# Designing a nanobody against a bacterial DUF72 domain-containing protein

Target sequence: MIYVGTSGFSYQDWKGHFYPEDIKNSEMLEYYSRHFNIVEVNYTYYALPSVRTISSLVRKSDGRVRFSLKAHRDITHSGSIPEGIFNDYIKGIEPITERGLLDAILVQFPWSFKYKSESLDVLRTIKEGFGELPVAVEFRNSSWDSDETANLLRELDLAYCIVDEPDIKGLMPLRLWVTSDFAYFRFHGRNKEKWYNHREAWERYDYLYTREELEEMAYLIRKTHEKVPKVLVFMNNHPLGKAVENARNMVELLSEEIAR

Starting nanobody, numbered sequentially rather than by an antibody scheme: QVQLVESGGGSVQAGGSLRLSCAASGVASSNYDMGWFRQAPGKQREFVAAIYSSEGKTYYADSVKGRFTITRDNAKNTMYLQMDSLKPEDTAVYYCNAVIEVNYFYFEFYWGQGTQVTVSS

Co-folded model of the target and the binder:
């Protein structure tokens, strides 16, 4: 089954594009759940999930939505993983895991996270810390672009996060690695000009994929689906509802393989 | 070494037909997917058609549905693109692509050199 959704859902600038102009923030996930059955939740990067906040997600979606949850920044961006953080995270997400609604934990590293022996130990720690939970890993630094990386991810049963983003020296290029029993795609947009040269972080994701670009990516998504029974696809080009428009386009392109 | 060689490009008038071929060599098995892409001058490459090794399923870009037909001869390791009812908008360099499993957990992309198709009004 192929699941297509967005990275995040709670965007003010989606009013008048996807959401009604007068939608309240508290109503957004329920509205989203009528149109998509999966979402990547990103607030967990900034705040550890709690049973209360995670139960609210399940309630507001009426159990219709499956989740990918972003790992906390102290796991990926701190340089030192706090004692007990995996247990706290896992306990906080129990309302999702107990209902079978978790599809992945997304572990996204910064560009400064480079291929070296200490980084390999971090990957092993993360795999051990999340245990049997499905984990996908996203690299930004091109030092990870090698067969050794793919071999390690397969050995650890970590899904490689396949990323579409601008072709810039030093960034991880598009690689079709299938290192687990599921595949994970993220679409950041191809806004090369704003990737580093922006006033606000959201500007780098301000990109609307063309139909032709999505047809090319659908070719690759279908290829991974031949090897694994589950493929997760998230549009992260969120400005002005572009992620929703492109997610709908991709659902149409993949209509024979899409999960309902 | 995997090599993809396109042939059959050329010039035709609108409404005409062409048949492209892509011969694959250096491949250990027939269990790989193939596709056609095209690039017009000043535009980005775009998907045209694909044929998958699993059950021979085919997919087409909306712009070519009903006019183009992709087929494959596994005995010859050759893919074909029959292009009918050609339009000036179909003018591009056409590239063959193959997606080949290198080992259990990753795939390599191979591209041909391209063959020019020119459709005059």
């Amino acid at each position: 089954m192929i699941y297509v959704g967005t990275s995040g859902f709670s965007y003010q600038d989606w009013k008048g594009h996807f959401y009604p102009e007068d939608i309240k923030n508290s109503e957004m996930l329920e509205y989203y759940s009528r149109h998509f059955n999966i979402v990547e939740v990103n607030y967990t990067y900034y705040a550890l999930p709690s049973v209360r906040t995670i139960s609210s997600l399940v309630r507001k979606s009426d159990g219709r939505v499956r989740f990918s949850l972003k790992a906390h920044r102290d796991i990926t961006h701190s340089g030192s993983i706090p004692e007990g953080i995996f247990n706290d995270y896992i306990k906080g997400i129990e309302p999702i895991t107990e209902r079978g609604l978790l599809d992945a934990i997304l572990v996204q590293f910064p560009w400064s996270f480079k291929y070296k022996s200490e980084s390999l130990d971090v990957l092993r720690t993360i795999k051990e810390g999340f245990g049997e939970l499905p984990v996908a890993v996203e690299f930004r630094n091109s030092s990870w672009d090698s067969d050794e990386t793919a071999n390690l991810l397969r050995e650890l049963d970590l899904a490689y996060c396949i990323v579409d983003e601008p072709d810039i020296k030093g960034l991880m290029p598009l690689r079709l690695w299938v290192t687990s029993d599921f595949a994970y795609f993220r679409f950041h947009g191809r806004n090369k000009e704003k990737w580093y040269n922006h006033r606000e972080a959201w500007e780098r994701y301000d990109y609307l994929y063309t139909r032709e670009e999505l047809e090319e990516m659908a070719y690759l998504i279908r290829k991974t689906h031949e090897k694994v029974p589950k493929v997760l696809v998230f549009m992260n080009n969120h400005p002005l509802g572009k992620a929703v428009e492109n997610a709908r386009n991709m659902v149409e392109l993949l209509s024979e393989e899409i999960a309902r | 070494q995997v090599q993809l060689v396109e042939s059959g490009g050329g010039s035709v008038q609108a409404g005409g037909s062409l048949r492209l071929s892509c011969a694959a060599s250096g491949v250990a098995s027939s269990n790989y997917d193939m596709g056609w892409f095209r690039q017009a001058p000043g535009k980005q490459r775009e998907f045209v058609a694909a044929i998958y090794s699993s059950e021979g399923k085919t997919y087409y870009a909306d712009s070519v549905k009903g006019r183009f037909t992709i087929t494959r001869d596994n005995a010859k390791n050759t893919m074909y693109l029959q292009m009918d009812s050609l339009k000036p908008e179909d003018t591009a360099v056409y590239y063959c692509n193959a997606v080949i499993e290198v080992n259990y957990f990753y795939f390599e992309f191979y591209w041909g050199q391209g063959t020019q198709v020119t459709v005059s009004s």

Every structure and outcome here is a computed view of the interface, not a laboratory measurement.

## 1. Candidate D33G, Y52W, F105Y, F107P

Binder D33 forms a salt bridge with target K223, and binder Y52 lies against target Y219, R222 and E226. In CDR3, F105 meets target R154, V178 and T179, while F107 touches target L176, V178, K223 and K227. Do these changes weaken or strengthen predicted binding?

They weaken it, and the starting design remains the current lead. No reliable pose emerges. Losing the salt bridge or forcing proline into CDR3 could be responsible, but neither is tested alone.

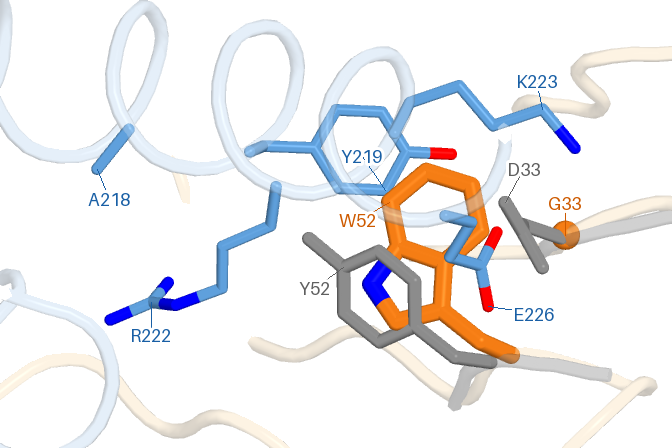
Y52W and D33G, laid onto the earlier pose near target Y219, R222, K223 and E226, with old side chains gray, new ones orange and target residues blue. Each close-up shows one of several predicted models, with close polar atoms joined by dashes; the text goes by what most predictions agree on, which may be fewer bonds.

## 2. Candidate Y32Q, V99Y, F105E, F109Q

Binder Y32 grazes target K223, V99 rests against target Y219 and K223, F105 sits by target R154, and F109 covers target L176 and L220. What do these changes do to the modelled interaction?

They loosen it, so the current lead stays. The nanobody cannot be placed with confidence, leaving no contacts to explain the loss.

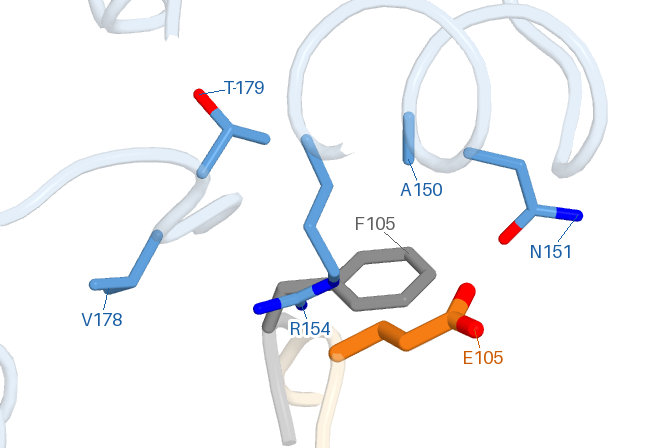
F105E beside target R154, V178 and T179.

## 3. Candidate Y106I

Binder Y106, in CDR3, lies against target D147, A150 and W177. Is the target predicted to be bound less tightly after this change?

No, far more tightly, and this candidate becomes the current lead. I106 touches the same residues, and binder K57 even loses its salt bridge to target E256, so the contacts alone do not explain the gain. A compact, branched hydrocarbon may fit beside the target's alanine and tryptophan better than a long aromatic side chain.

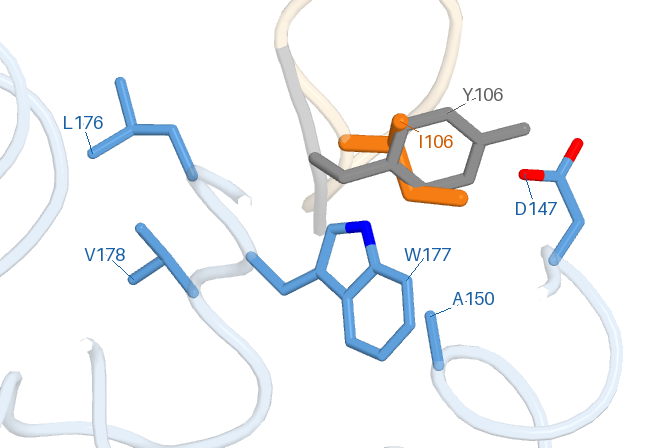
Y106I among target D147, A150 and W177.

## 4. Candidate S53P, N97A, Y104I, F109L

Binder S53 brushes target E226, and N97 hydrogen-bonds to target Y219. Binder Y104 has a backbone hydrogen bond with target K227, and F109 contacts target L176 and L220. What is the net effect on predicted binding?

It is a large loss, with no dependable pose, and the changes are dropped. Alanine cannot make N97's hydrogen bond, and proline may distort CDR2, though their effects cannot be separated.

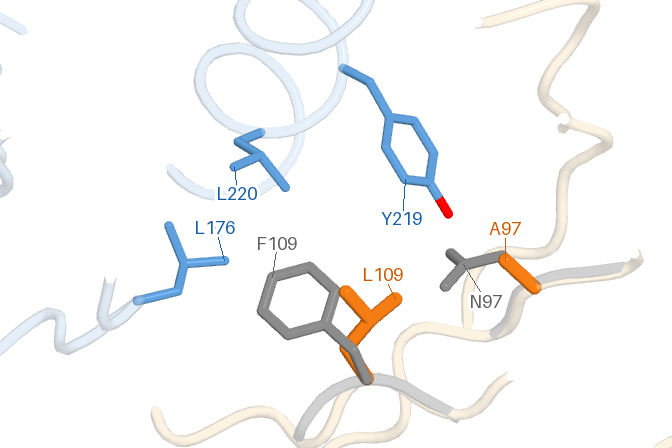
F109L and N97A, laid onto the earlier pose near target L176, Y219 and L220.

## 5. Candidate Y59S, Y104L

Binder Y59, in CDR2, leans on target R222 and hydrogen-bonds to target E257. Binder Y104 has its backbone bond to target K227. Do these changes weaken or strengthen modelled binding?

They weaken it greatly, and the current lead stands. The pose becomes uncertain. Serine is probably too short to span both of Y59's partners, although Y104L may also contribute.

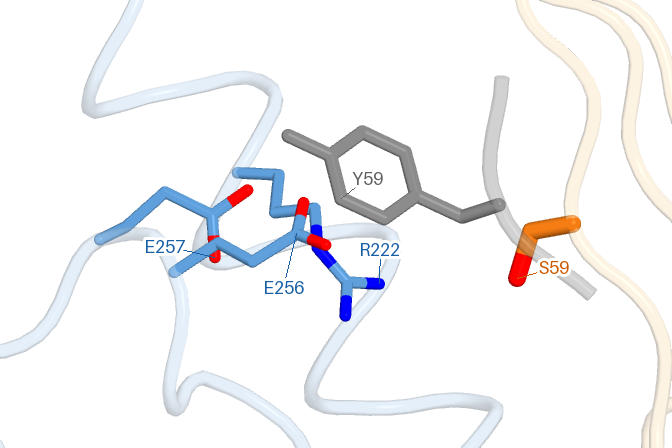
Y59S near target R222, E256 and E257.

## 6. Candidate D33Y, Y59Q, I106L, F109L

Binder D33 pairs with target K223, and Y59 reaches target R222 and E257. Binder I106 sits by target D147, A150 and W177, and F109 by target L176 and L220. What happens to the predicted interaction?

It loosens sharply, and nothing is kept. Without a trustworthy pose the cause is unclear. Losing D33's charge or Y59's ring could matter, so this says little about leucine at 106.

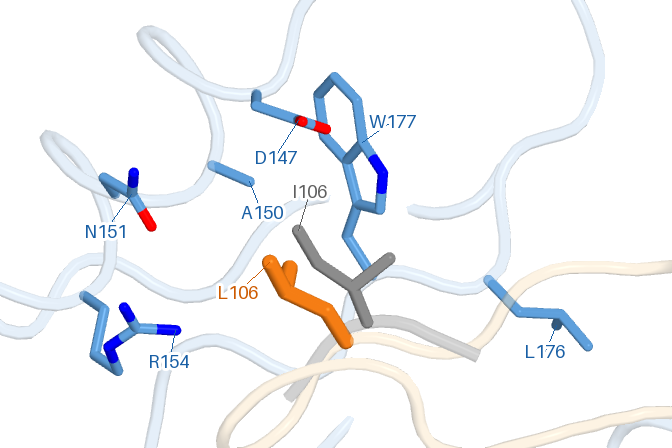
I106L near target D147, A150 and W177.

## 7. Candidate F105Y, I106H

In the current lead, binder F105 touches target A150, N151, R154, V178 and T179, and bonds backbone to backbone with V178. Binder I106 contacts target D147, A150 and W177. Is the target expected to be bound less tightly?

Yes, far less tightly, so both changes are discarded. Y105 adds a hydrogen bond to target N151 and binder K57 regains its salt bridge, but H106 retains only target W177. Binder F107 loses its backbone bond to target L176, as does binder S54 to target E226. The new polar contacts apparently cannot make up for a less well seated CDR3.

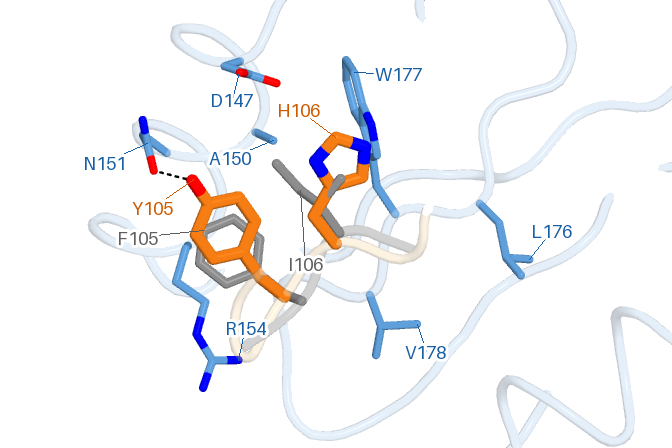
F105Y and I106H near target A150, N151, R154 and W177.

## 8. Candidate Y52F, F105G

Binder Y52 hydrogen-bonds to the backbone of target Y219 and lies against Y219, R222 and E226. Binder F105 spreads over target A150, N151, R154, V178 and T179. What is the net effect on computed binding?

It is a large gain, and both changes enter the current lead. F52 gives up the hydrogen bond but adds contact with target K223, perhaps settling closer to the helix without its hydroxyl. G105 sheds the ring's contacts yet keeps the backbone bond to target V178, suggesting that the backbone is what matters here. Neither change can be credited alone.

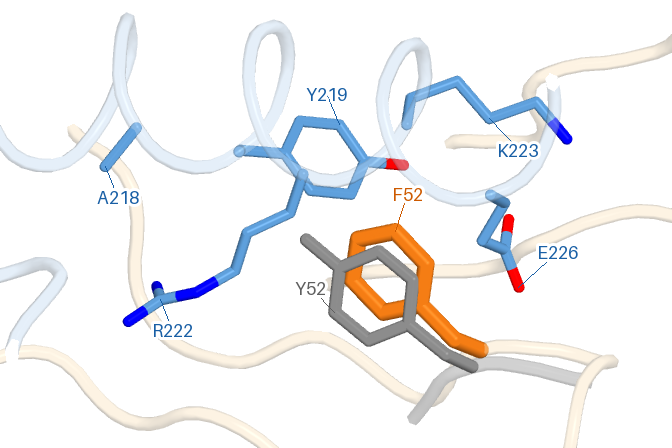
Y52F against target Y219, R222, K223 and E226.

## 9. Candidate S54K, T58K, Y104R, F109H

Binder S54 hydrogen-bonds to target E226 through side chain and backbone, while T58 has no lasting contact. Binder Y104 now touches target R154 and K227, and F109 covers target L176 and L220. Do these changes weaken or strengthen predicted binding?

Neither: it holds about steady, and the current lead is retained. K54 keeps the backbone bond but forms no salt bridge, and K58 makes no steady contact. R104 gains a backbone bond to target R154 despite their like charges, while H109 only skims target Y219 and L220. These changes may be tolerated, or may offset one another.

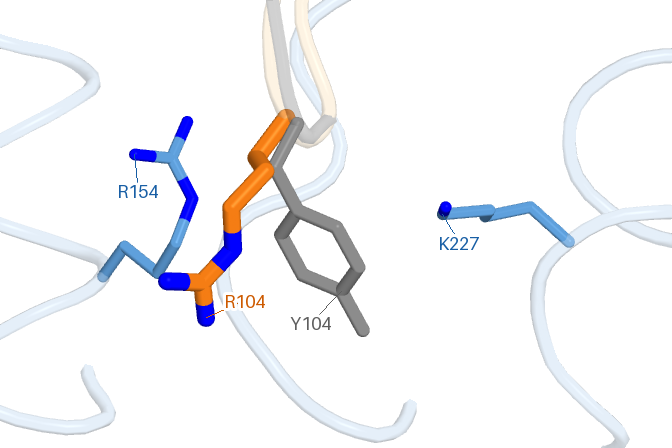
Y104R beside target R154 and K227.

## 10. Candidate I106N

Binder I106 rests against target D147, A150 and W177. What does asparagine here do to the modelled interaction?

It loosens it, so isoleucine stays. N106 hydrogen-bonds to target R154 and still touches W177, but leaves D147 and A150. This lone change suggests that nonpolar fit is worth more here than a hydrogen bond, which must compete with water.

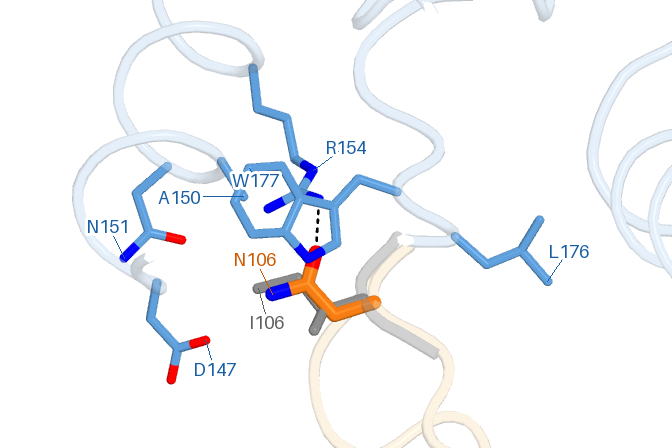
I106N near target D147, A150, R154 and W177.

## 11. Candidate N97S, I106S

Binder N97 hydrogen-bonds to target Y219, and I106 occupies the patch beside target W177. Is the target predicted to be bound less tightly?

Yes, and the candidate is set aside. S97 hardly reaches target Y219, while S106 trades its packing for a hydrogen bond to target R154. Binder F107 loses contact with target V178, and S54 loses its backbone bond to target E226. Serine seems too small at one or both positions.

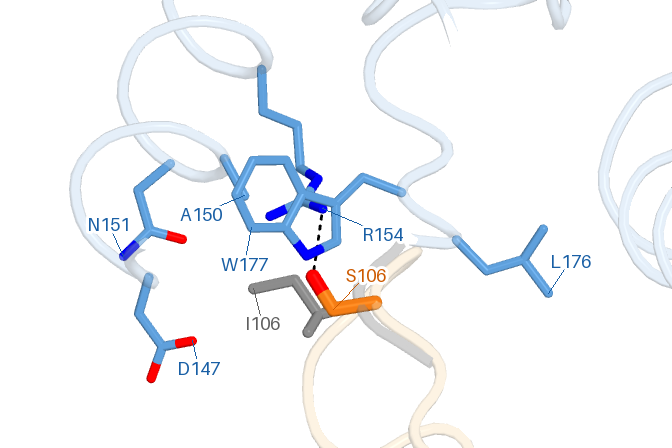
I106S near target A150, R154 and W177.

## 12. Candidate A50I, E108D

Binder A50, in CDR2, touches target Y219, and binder E108 lies near the like-charged target D147. What is the net effect on predicted binding?

It is a loss, and the current lead is unchanged. D108 no longer approaches the target. I50 still touches target Y219, but binder framework residues F37 and F47 lose that contact, and S54 loses its backbone bond. The bulkier isoleucine may crowd its neighbours away from the tyrosine.

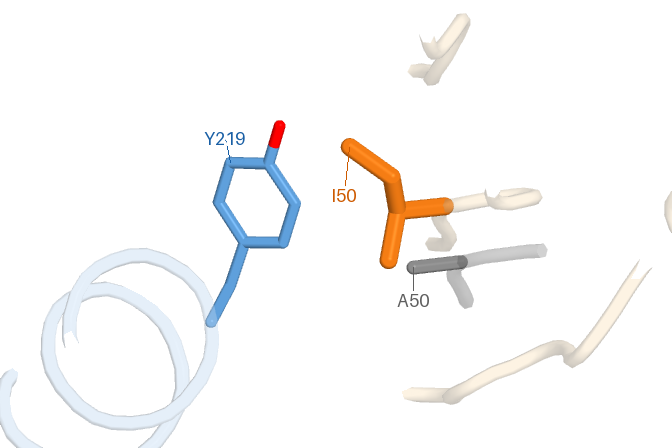
A50I against target Y219.

## 13. Candidate D33H, S54G

Binder D33, in CDR1, forms a salt bridge with target K223 but sits near the like-charged E226. Binder S54 hydrogen-bonds to that glutamate. Do these changes weaken or strengthen computed binding?

They weaken it, and neither is kept. H33 touches both target residues and hydrogen-bonds to E226, but the salt bridge is gone. G54 has no stable contact, and binder F52 slips off target K223. Relieving the repulsion apparently does not repay these losses.

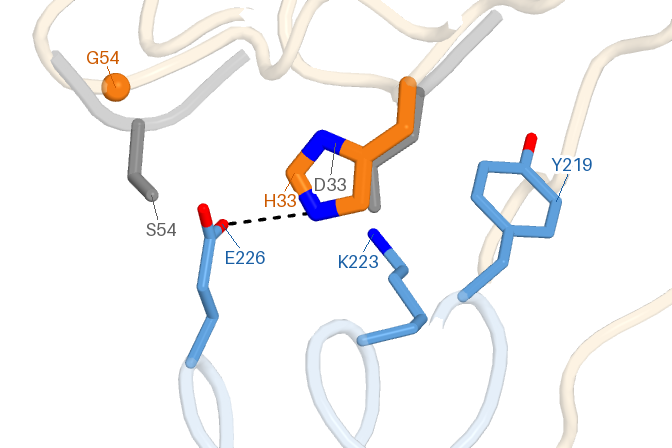
D33H and S54G near target Y219, K223 and E226.

## 14. Candidate F52R, Y104W

Binder F52 lies across target Y219, R222, K223 and E226, while Y104 touches target R154 and K227. What do these changes do to the predicted interaction?

They loosen it greatly, so the current lead remains. R52 forms a salt bridge with target E226, but brings positive charge near R222 and abandons Y219 and K223. Binder S54 loses its bonds to E226, and F37 loses Y219. W104 touches target V178 and K227 and has a backbone bond to R154, so the lost ring at 52 is the likelier cause.

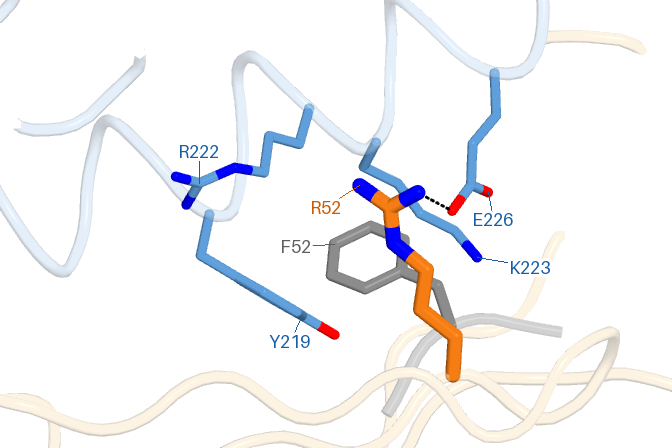
F52R among target Y219, R222, K223 and E226.

## 15. Candidate E55N, V99L, Y104R, F109Q

Binder E55 has no steady contact, and V99 touches target Y219 and K223. Binder Y104 meets target R154 and K227, and F109 covers target L176 and L220. Is the target expected to be bound less tightly?

No, more tightly, and this candidate becomes the current lead. L99 extends to target L220, which Q109 now only brushes. R104 has a backbone bond to target R154, and N55 remains out of contact. Candidate 9 also carried R104 and a polar residue at 109 without a gain, so leucine's longer reach is a plausible, though unisolated, explanation.

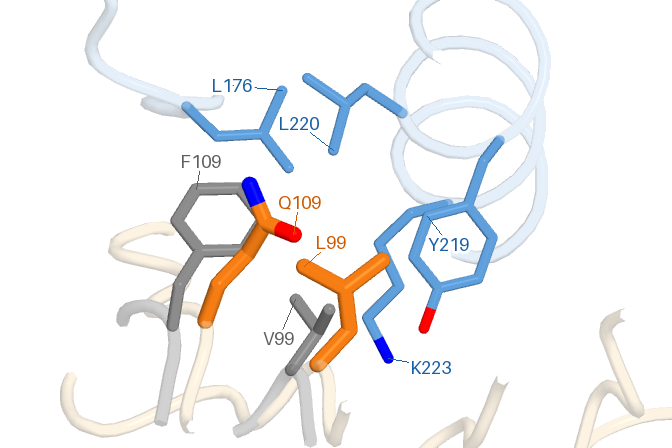
V99L and F109Q near target L176, Y219, L220 and K223.

## The final design

Candidate 15 is the best overall, with a confidently modelled interface and far better predicted binding than the start. It carries Y52F, E55N, V99L, Y104R, F105G, Y106I and F109Q.

Final sequence: QVQLVESGGGSVQAGGSLRLSCAASGVASSNYDMGWFRQAPGKQREFVAAIFSSNGKTYYADSVKGRFTITRDNAKNTMYLQMDSLKPEDTAVYYCNALIEVNRGIFEQYWGQGTQVTVSS

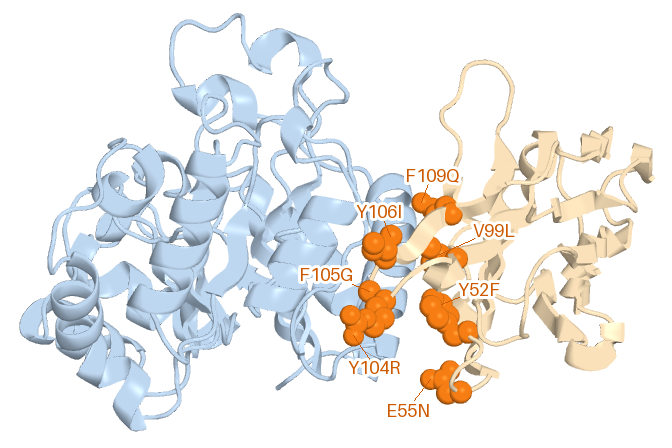
The final complex, with the target pale blue, the binder pale orange and side chains that differ from the start as orange spheres.

## What this target wants from a binder

The predictions favor a close, largely nonpolar fit around target Y219. Binder F37, F47, F52 and L99 provide it, alongside a small A50 and a hydrogen-bonding N97. Nearby polar partners appear worth keeping: binder D33 for target K223, S54 for target E226, and Y59 for target R222 and E257.

Along the target loop from L176 to V178, they favor backbone pairing through binder G105 and F107, with isoleucine at 106 against target A150 and W177. That isoleucine is the only gain traced to a single change. Binder positions 104 and 109 can accept polar side chains.

The predictions disfavor polar residues at 106 and, less certainly, extra bulk at 50, arginine at 52 and replacement of D33 or Y59. Here, a new hydrogen bond or salt bridge does not seem to compensate for the packing it displaces.